Changing an antibody against the TRAM domain of RimO

The starting design is an antibody Fv set against the TRAM domain of RimO, the ribosomal protein uS12 methylthiotransferase of Desulfitobacterium hafniense. Its binding loops lie across several strands and neighbouring loops of the target. Nothing here is measured: structures are predicted, and each outcome is judged by a computed score for the interface.

Target: QRWVGQTLKVLIEEALPDQRWVGRSEGDAPEIDGVVYVDSPGELEIGDFVLVKITRADSYDLMGEVVQ

Starting design: VH: EVQLEESGPELVKPGASVKISCKASGYDITMYAANWLRQKPGQGLEWIGWVRGGRTNYNEKFKDKATLTADTSSSIVYMHLSSLTSDDNAVYFCTRFDFIGSDAYWGEGTLLTVSS VL: DILMTQTPLSLPVSLGDQASISCRSSQSLKLKSGHNLLEWYLQKPGQSPTLLIYKASNRYSGVPDRFSGSGSGTDFTLKISRVEAEDLGVYYCFQSRYAPYTFGAGTKLEVK

Numbering runs sequentially along each chain. H: and L: mark the antibody's heavy and light chains, and residues without a prefix belong to the target.

In the starting model, H:W50 and H:R52 meet D18 and Q19, while H:I100 and L:H35 lie against Y37. Salt bridges join L:K55 to D58 and D61, L:R97 to E14, and H:D98 to R20. Each round alters the best design so far and is compared with it.

Round 1 combines H:Y32M, L:K32R and L:Y98K, and predicted binding is about the same. In CDR-H1, the tyrosine rests against D39, whereas the methionine only grazes R20, R56 and M63. In CDR-L1, the arginine keeps the lysine's contacts with E14 and adds a hydrogen bond to the E13 backbone. L:98 brushes P17 with either side chain. The changes may be individually mild or may cancel, and none is kept.

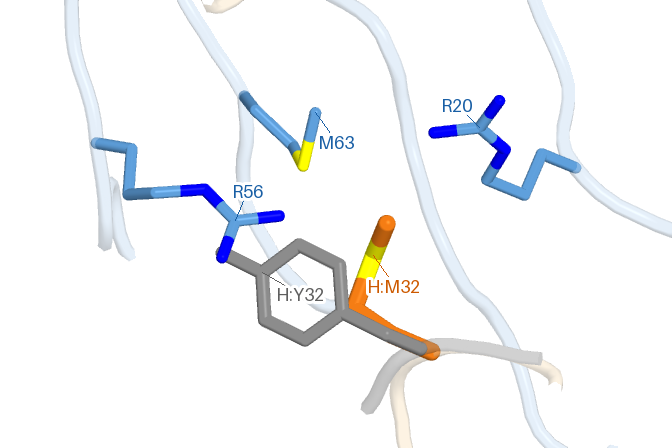
H:Y32M beside R20, R56 and M63, with the old binder laid onto the new pose; in close-ups the old side chain is gray, the new one orange and the target blue. Each close-up shows one of several predicted models, with close polar atoms joined by dashes; the description keeps to bonds found in a majority of the models.

Round 2 makes L:H35Q in CDR-L1, and the result is superior by the score. The histidine lies against Y37 and hydrogen bonds to both Y37 and D61. The glutamine retains only the D61 bond, while L:A99 gains contact with P17. A flexible amide may let the light chain settle more comfortably, though the contacts alone do not explain the gain. The change is carried forward.

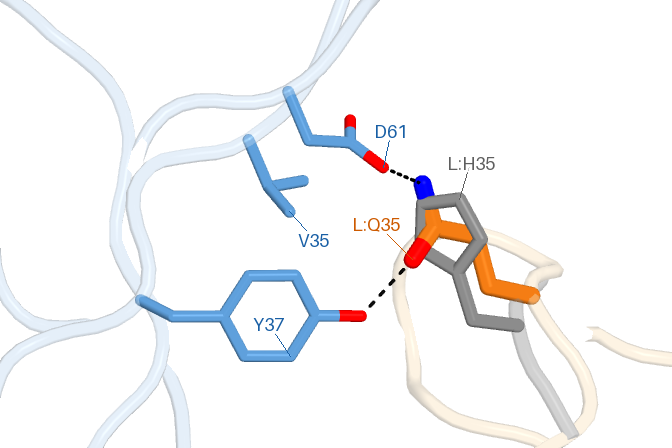
L:H35Q with V35, Y37 and D61.

Round 3 tries L:K30Q, also in CDR-L1, and the score hardly moves. Neither side chain has a lasting contact with the target, which probably explains why the charge can go without consequence. The lysine stays.

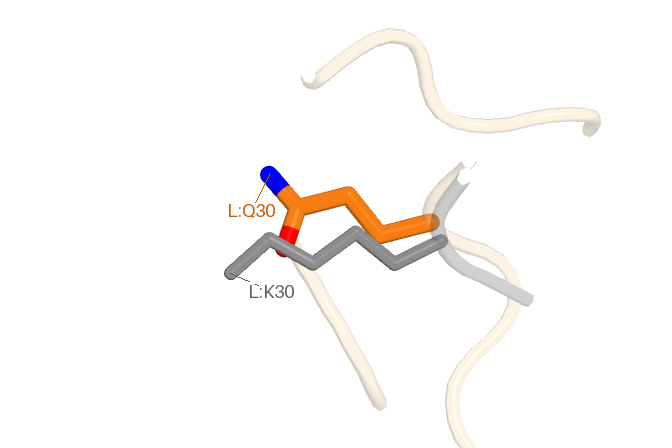
L:K30Q, with no target residue near enough to draw.

With H:A33S, H:I100N and L:S96R in round 4, predicted binding is stronger. The serine in CDR-H1 hydrogen bonds to D18, which the alanine cannot do. In CDR-H3, the isoleucine by now touches Y37, D58 and M63; the asparagine stays against Y37 and hydrogen bonds to D58 and D61. In CDR-L3, a serine that skims P17 becomes an arginine near the similarly positive R20. L:L31 loses contact with Y37, and L:K55 loses its bridge to D58. Giving the aspartates hydrogen bond donors plausibly outweighs these costs, but no single change can claim the credit. All three are kept.

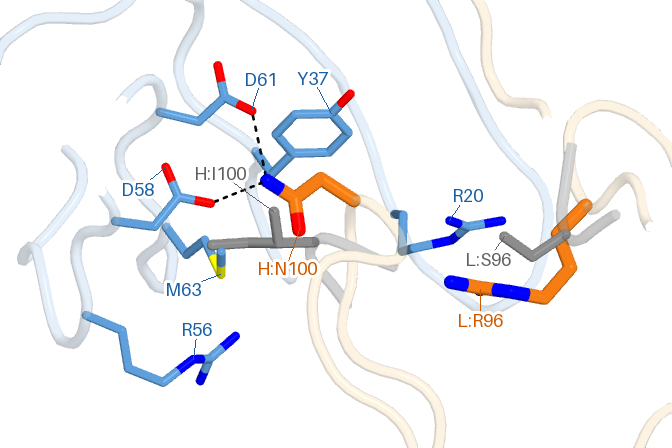
H:I100N and L:S96R among R20, Y37, R56, D58, D61 and M63.

Round 5 brings L:Y101L to CDR-L3 and leaves predicted binding essentially level. Both side chains sit against P17, suggesting that the proline needs only a nonpolar surface here. L:K32 loses a hydrogen bond to the E13 backbone at no evident cost. The tyrosine is retained.

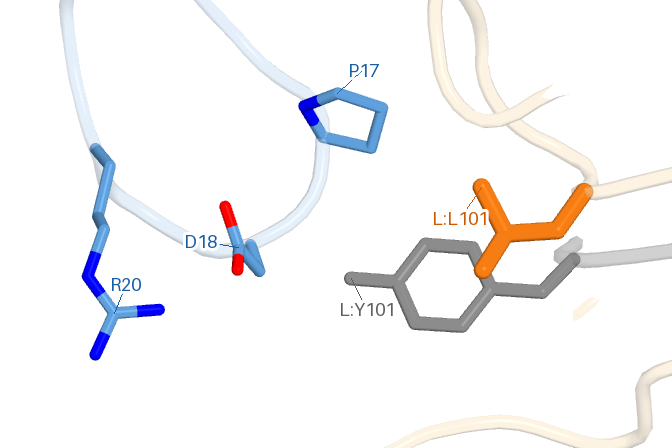
L:Y101L with P17, D18 and R20.

Round 6 pairs H:R55K with L:S33Y, and the variant is far inferior by the score. In CDR-H2, the arginine lies along Q19 and hydrogen bonds to it and to the P41 backbone; the lysine bridges to E43 instead. In CDR-L1, the serine's faint contacts give way to a tyrosine that covers E13, R24 and V35 and hydrogen bonds to E13. Some contacts appear elsewhere, but the hydrogen bonds from H:Y32 to R56, H:N100 to D61 and L:K32 to E13 disappear. Either change might be shifting the fit, and both are dropped.

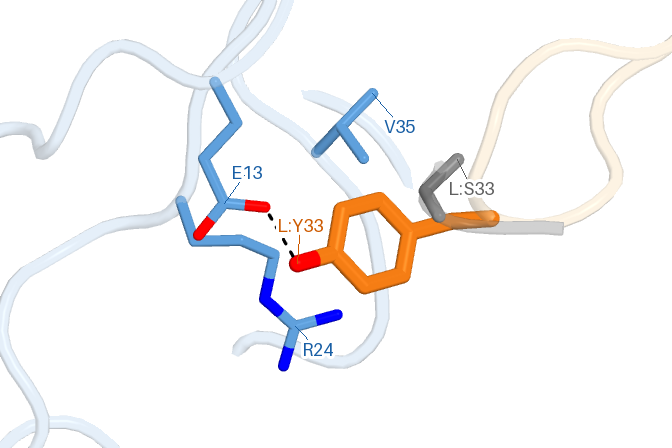
L:S33Y with E13, R24 and V35.

Round 7 introduces H:N100L, L:S33W and L:Q35K, and predicted binding weakens. The leucine touches Y37, R56, A57, D61 and M63 but cannot hydrogen bond to the aspartates. The tryptophan spreads over E13, R24 and V35. The lysine forms a salt bridge with D61, replacing the bonds that the glutamine now makes to both Y37 and D61. The added nonpolar contact may be poor payment for those hydrogen bonds, though the three effects cannot be separated. The set is discarded.

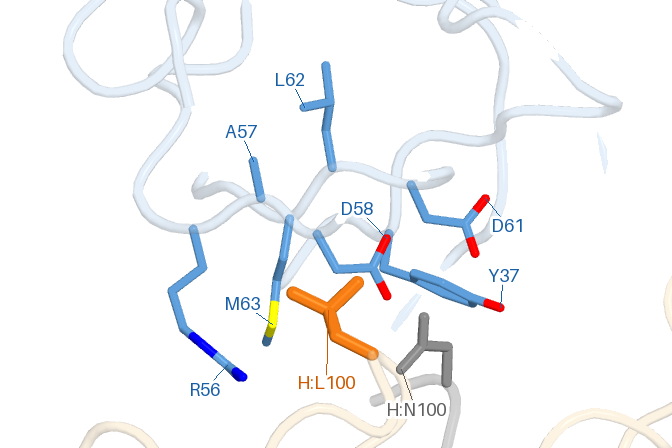
H:N100L with Y37, R56, A57, D58, D61, L62 and M63, the old binder laid onto the new pose.

In round 8, H:Y32R alone makes predicted binding much weaker. In the best design so far, this tyrosine rests against R56 and hydrogen bonds to it. The variant cannot be placed reliably on the target, so its contacts are unknown. Repulsion between the two arginines is a reasonable inference, and the tyrosine stays.

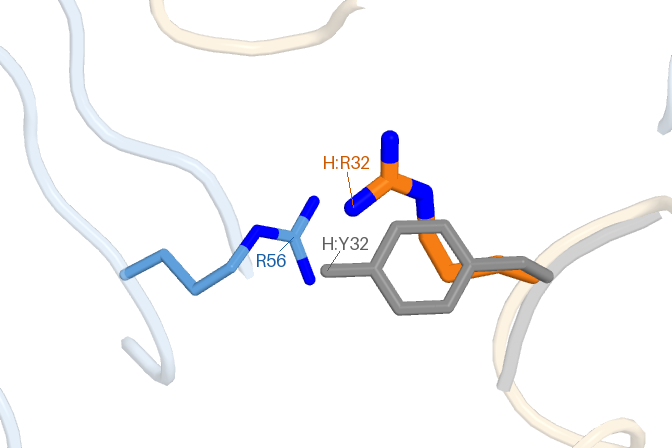
H:Y32R near R56, with the variant laid onto the earlier design's pose.

Round 9 makes H:W50K, H:R55F and L:K32N, and the design is greatly inferior by the score. These remove the tryptophan ring against D18 and Q19, the arginine bonded to Q19 and P41, and the lysine lying along E14. Again no trustworthy pose emerges. With both chains disturbed at once, the blame cannot be assigned, and nothing is kept.

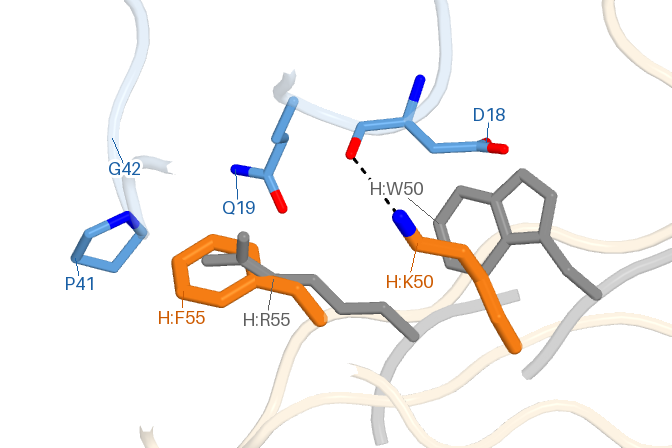
H:W50K and H:R55F with D18, Q19, P41 and G42.

Round 10 tests H:N100W, and predicted binding is far weaker. The tryptophan touches R56, A57, D58, D61 and M63, and H:D103 gains a salt bridge with R56. However, the asparagine's contact with Y37 and its bonds to both aspartates are gone. Taken with the isoleucine and leucine variants, this suggests that the site prefers a compact polar group to hydrophobic bulk. The asparagine remains.

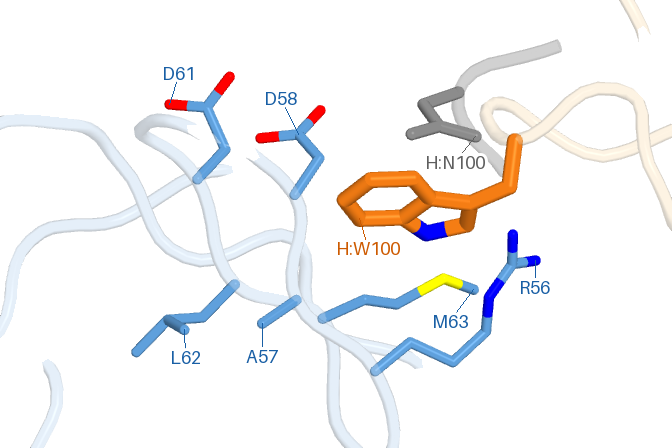
H:N100W with R56, A57, D58, D61, L62 and M63, the old binder laid onto the new pose.

Round 11 joins H:D98T, L:L37F and L:K55R, giving a design far inferior by the score. The CDR-H3 aspartate, which now bridges to R56 and touches M63, becomes a threonine that reaches neither. The phenylalanine adds Y37 to the leucine's contact with L16, and the arginine in CDR-L2 bridges to D58 as well as D61. Despite further new contacts, the bonds from H:N100 to D61 and L:Q35 to Y37 are lost. Removing a countercharge for R56 and crowding the area around Y37 are both possible causes. All three changes are dropped.

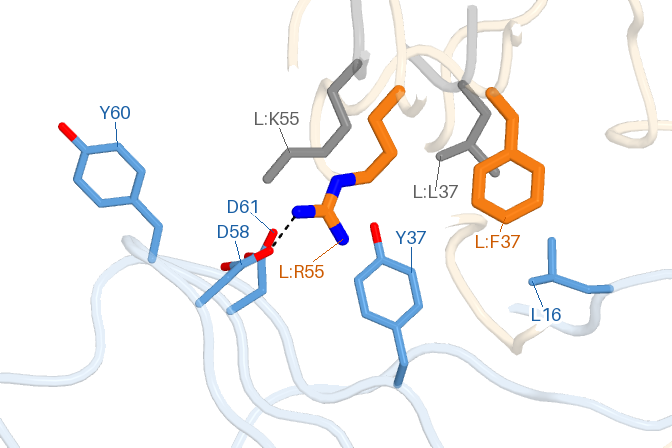
L:K55R and L:L37F with L16, Y37, D58, Y60 and D61.

Round 12 makes H:M31E and H:N57G, and predicted binding becomes stronger. In CDR-H1, a methionine that only skims D39 and E65 becomes a glutamate near E65, normally an unfavourable pairing. H:57 in CDR-H2 has no persistent target contact before or after. Neither site explains the result directly. Nearby, H:R52 gains a salt bridge with D18 and hydrogen bonds to the backbone of D18 and Q19, while H:F99 leaves R20. The glycine might let CDR-H2 adjust, but this is untested. Both changes go forward.

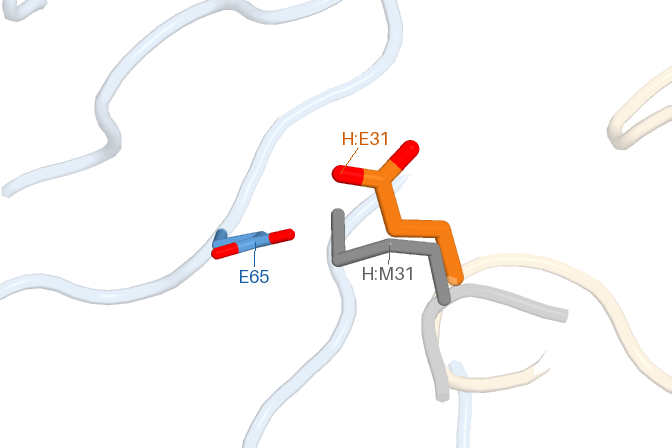
H:M31E beside E65.

Round 13 applies H:T30S, H:R52G and H:F99Y, and predicted binding is very much weaker. H:30 stays clear of the target either way. The glycine erases all the arginine's contacts, including salt bridges with D18 and D39 and backbone bonds at D18 and Q19. The tyrosine keeps the phenylalanine's contacts with Y37, R56 and M63 but exchanges L62 for R20. H:S33 also loses its bond to D18. Loss of the arginine is the likeliest cause, though it is not isolated, and the variant is set aside.

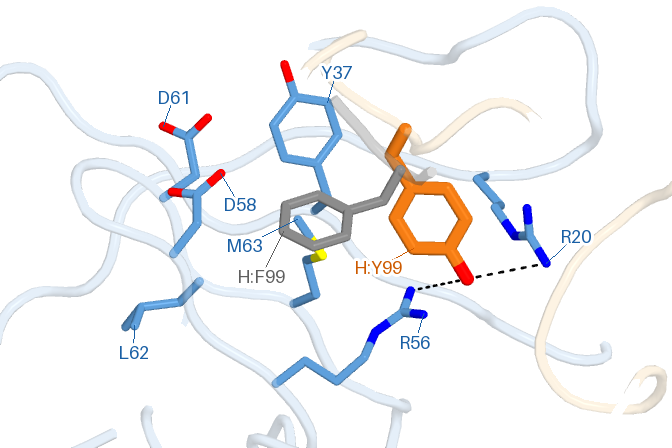
H:F99Y with R20, Y37, R56, D58, D61, L62 and M63.

Round 14 couples L:L31R with L:A99L, and the outcome is far inferior by the score. The arginine touches E14 and V22 as the leucine does, without forming a salt bridge. L:99 still meets P17. The losses appear in the heavy chain, where H:D98 gives up its bridge to R56 and H:F99 moves from R56 and L62 toward R20. Larger light-chain residues may be displacing CDR-H3 indirectly. Neither is kept.

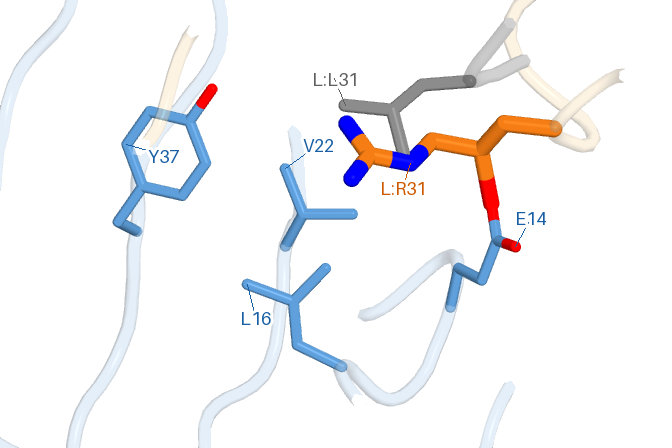
L:L31R with E14, L16, V22 and Y37.

In round 15, L:S33D and L:A99V yield weaker predicted binding. The aspartate rests against V35, where the serine only brushes R24 and V35, and it forms no bridge to R24. The valine keeps the contact with P17, while H:S33 loses its bond to D18. These contacts do not clearly account for the decline, and both changes are dropped.

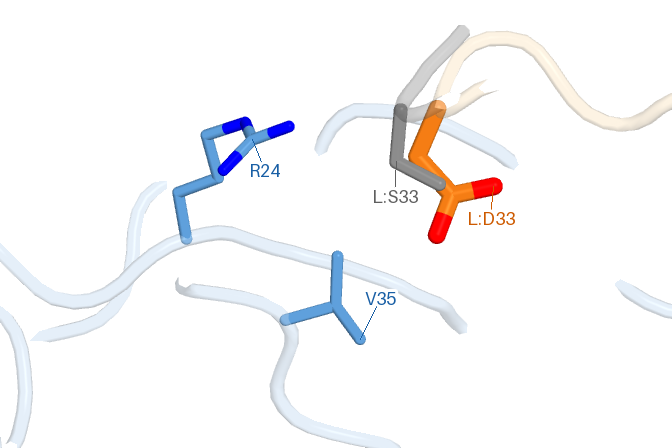
L:S33D with R24 and V35.

Round 16 combines H:Y32L, H:S102T and L:Q35S, and the design is about equal by the score. The leucine lies against R56 and M63 without the tyrosine's hydrogen bond, and H:102 grazes D58 either way. The serine gives up the glutamine's bonds to Y37 and D61. Elsewhere, H:N100 gains a close contact with D61 and L:R97 bonds to the A15 backbone, while H:S33, H:R52 and H:R55 each lose a hydrogen bond. Gains and losses may balance, and the changes are not adopted.

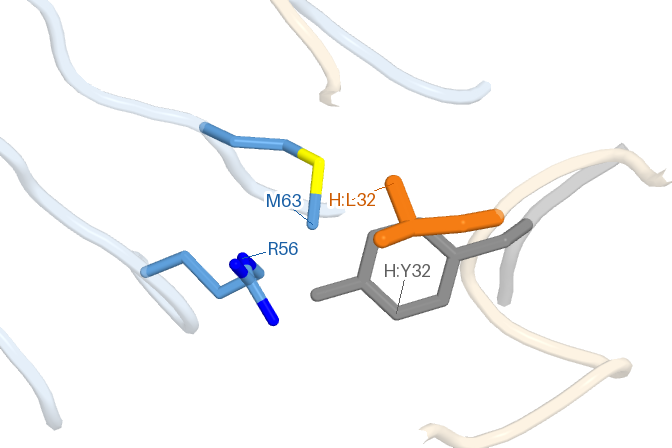
H:Y32L with R56 and M63.

The overall best is the round 12 design, carrying H:M31E, H:A33S, H:N57G, H:I100N, L:H35Q and L:S96R. Its predicted binding is far stronger than that of the start, and confidence in its modelled interface is moderate.

Final design: VH: EVQLEESGPELVKPGASVKISCKASGYDITEYSANWLRQKPGQGLEWIGWVRGGRTGYNEKFKDKATLTADTSSSIVYMHLSSLTSDDNAVYFCTRFDFNGSDAYWGEGTLLTVSS VL: DILMTQTPLSLPVSLGDQASISCRSSQSLKLKSGQNLLEWYLQKPGQSPTLLIYKASNRYSGVPDRFSGSGSGTDFTLKISRVEAEDLGVYYCFQRRYAPYTFGAGTKLEVK

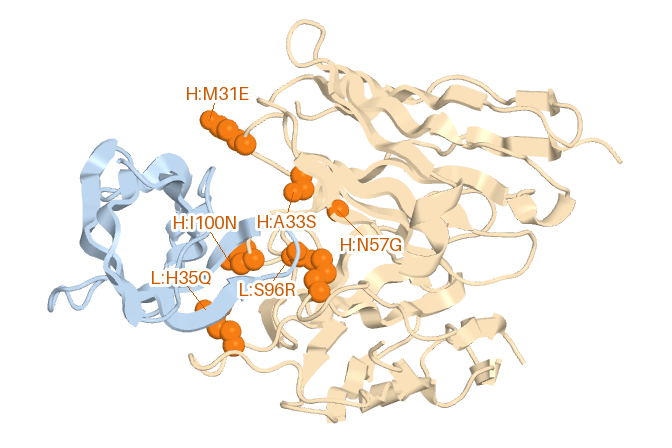
The whole final complex, with the target pale blue, the binder pale orange and side chains that differ from the start as orange spheres.

The predictions favour a binder that meets this target's acidic residues with well-placed donors and positive charges. Around D18, Q19 and D39, that means arginines at H:52 and H:55, supported by H:W50 and H:S33. At D58 and D61, it means a compact amide at H:100, with L:K55 and L:Q35 also engaging D61, although the glutamine's bonds appear replaceable. E14 is held by L:K32 and L:R97. The basic R56 is best met by an acid at H:98 and an uncharged residue at H:32. Nonpolar contact comes from H:F99 against Y37, L62 and M63, L:L31 against V22, and L:A99 with a tyrosine or leucine at L:101 against P17.

The clearest things the predictions disfavour are arginine at H:32 and tryptophan at H:100. With less certainty, because these changes come in groups, they also argue against replacing the CDR-H2 arginines or H:D98, and against enlarging L:31, L:33 or L:99. Across these models, added bulk often makes more contact yet fares worse than a smaller side chain that suits its neighbours.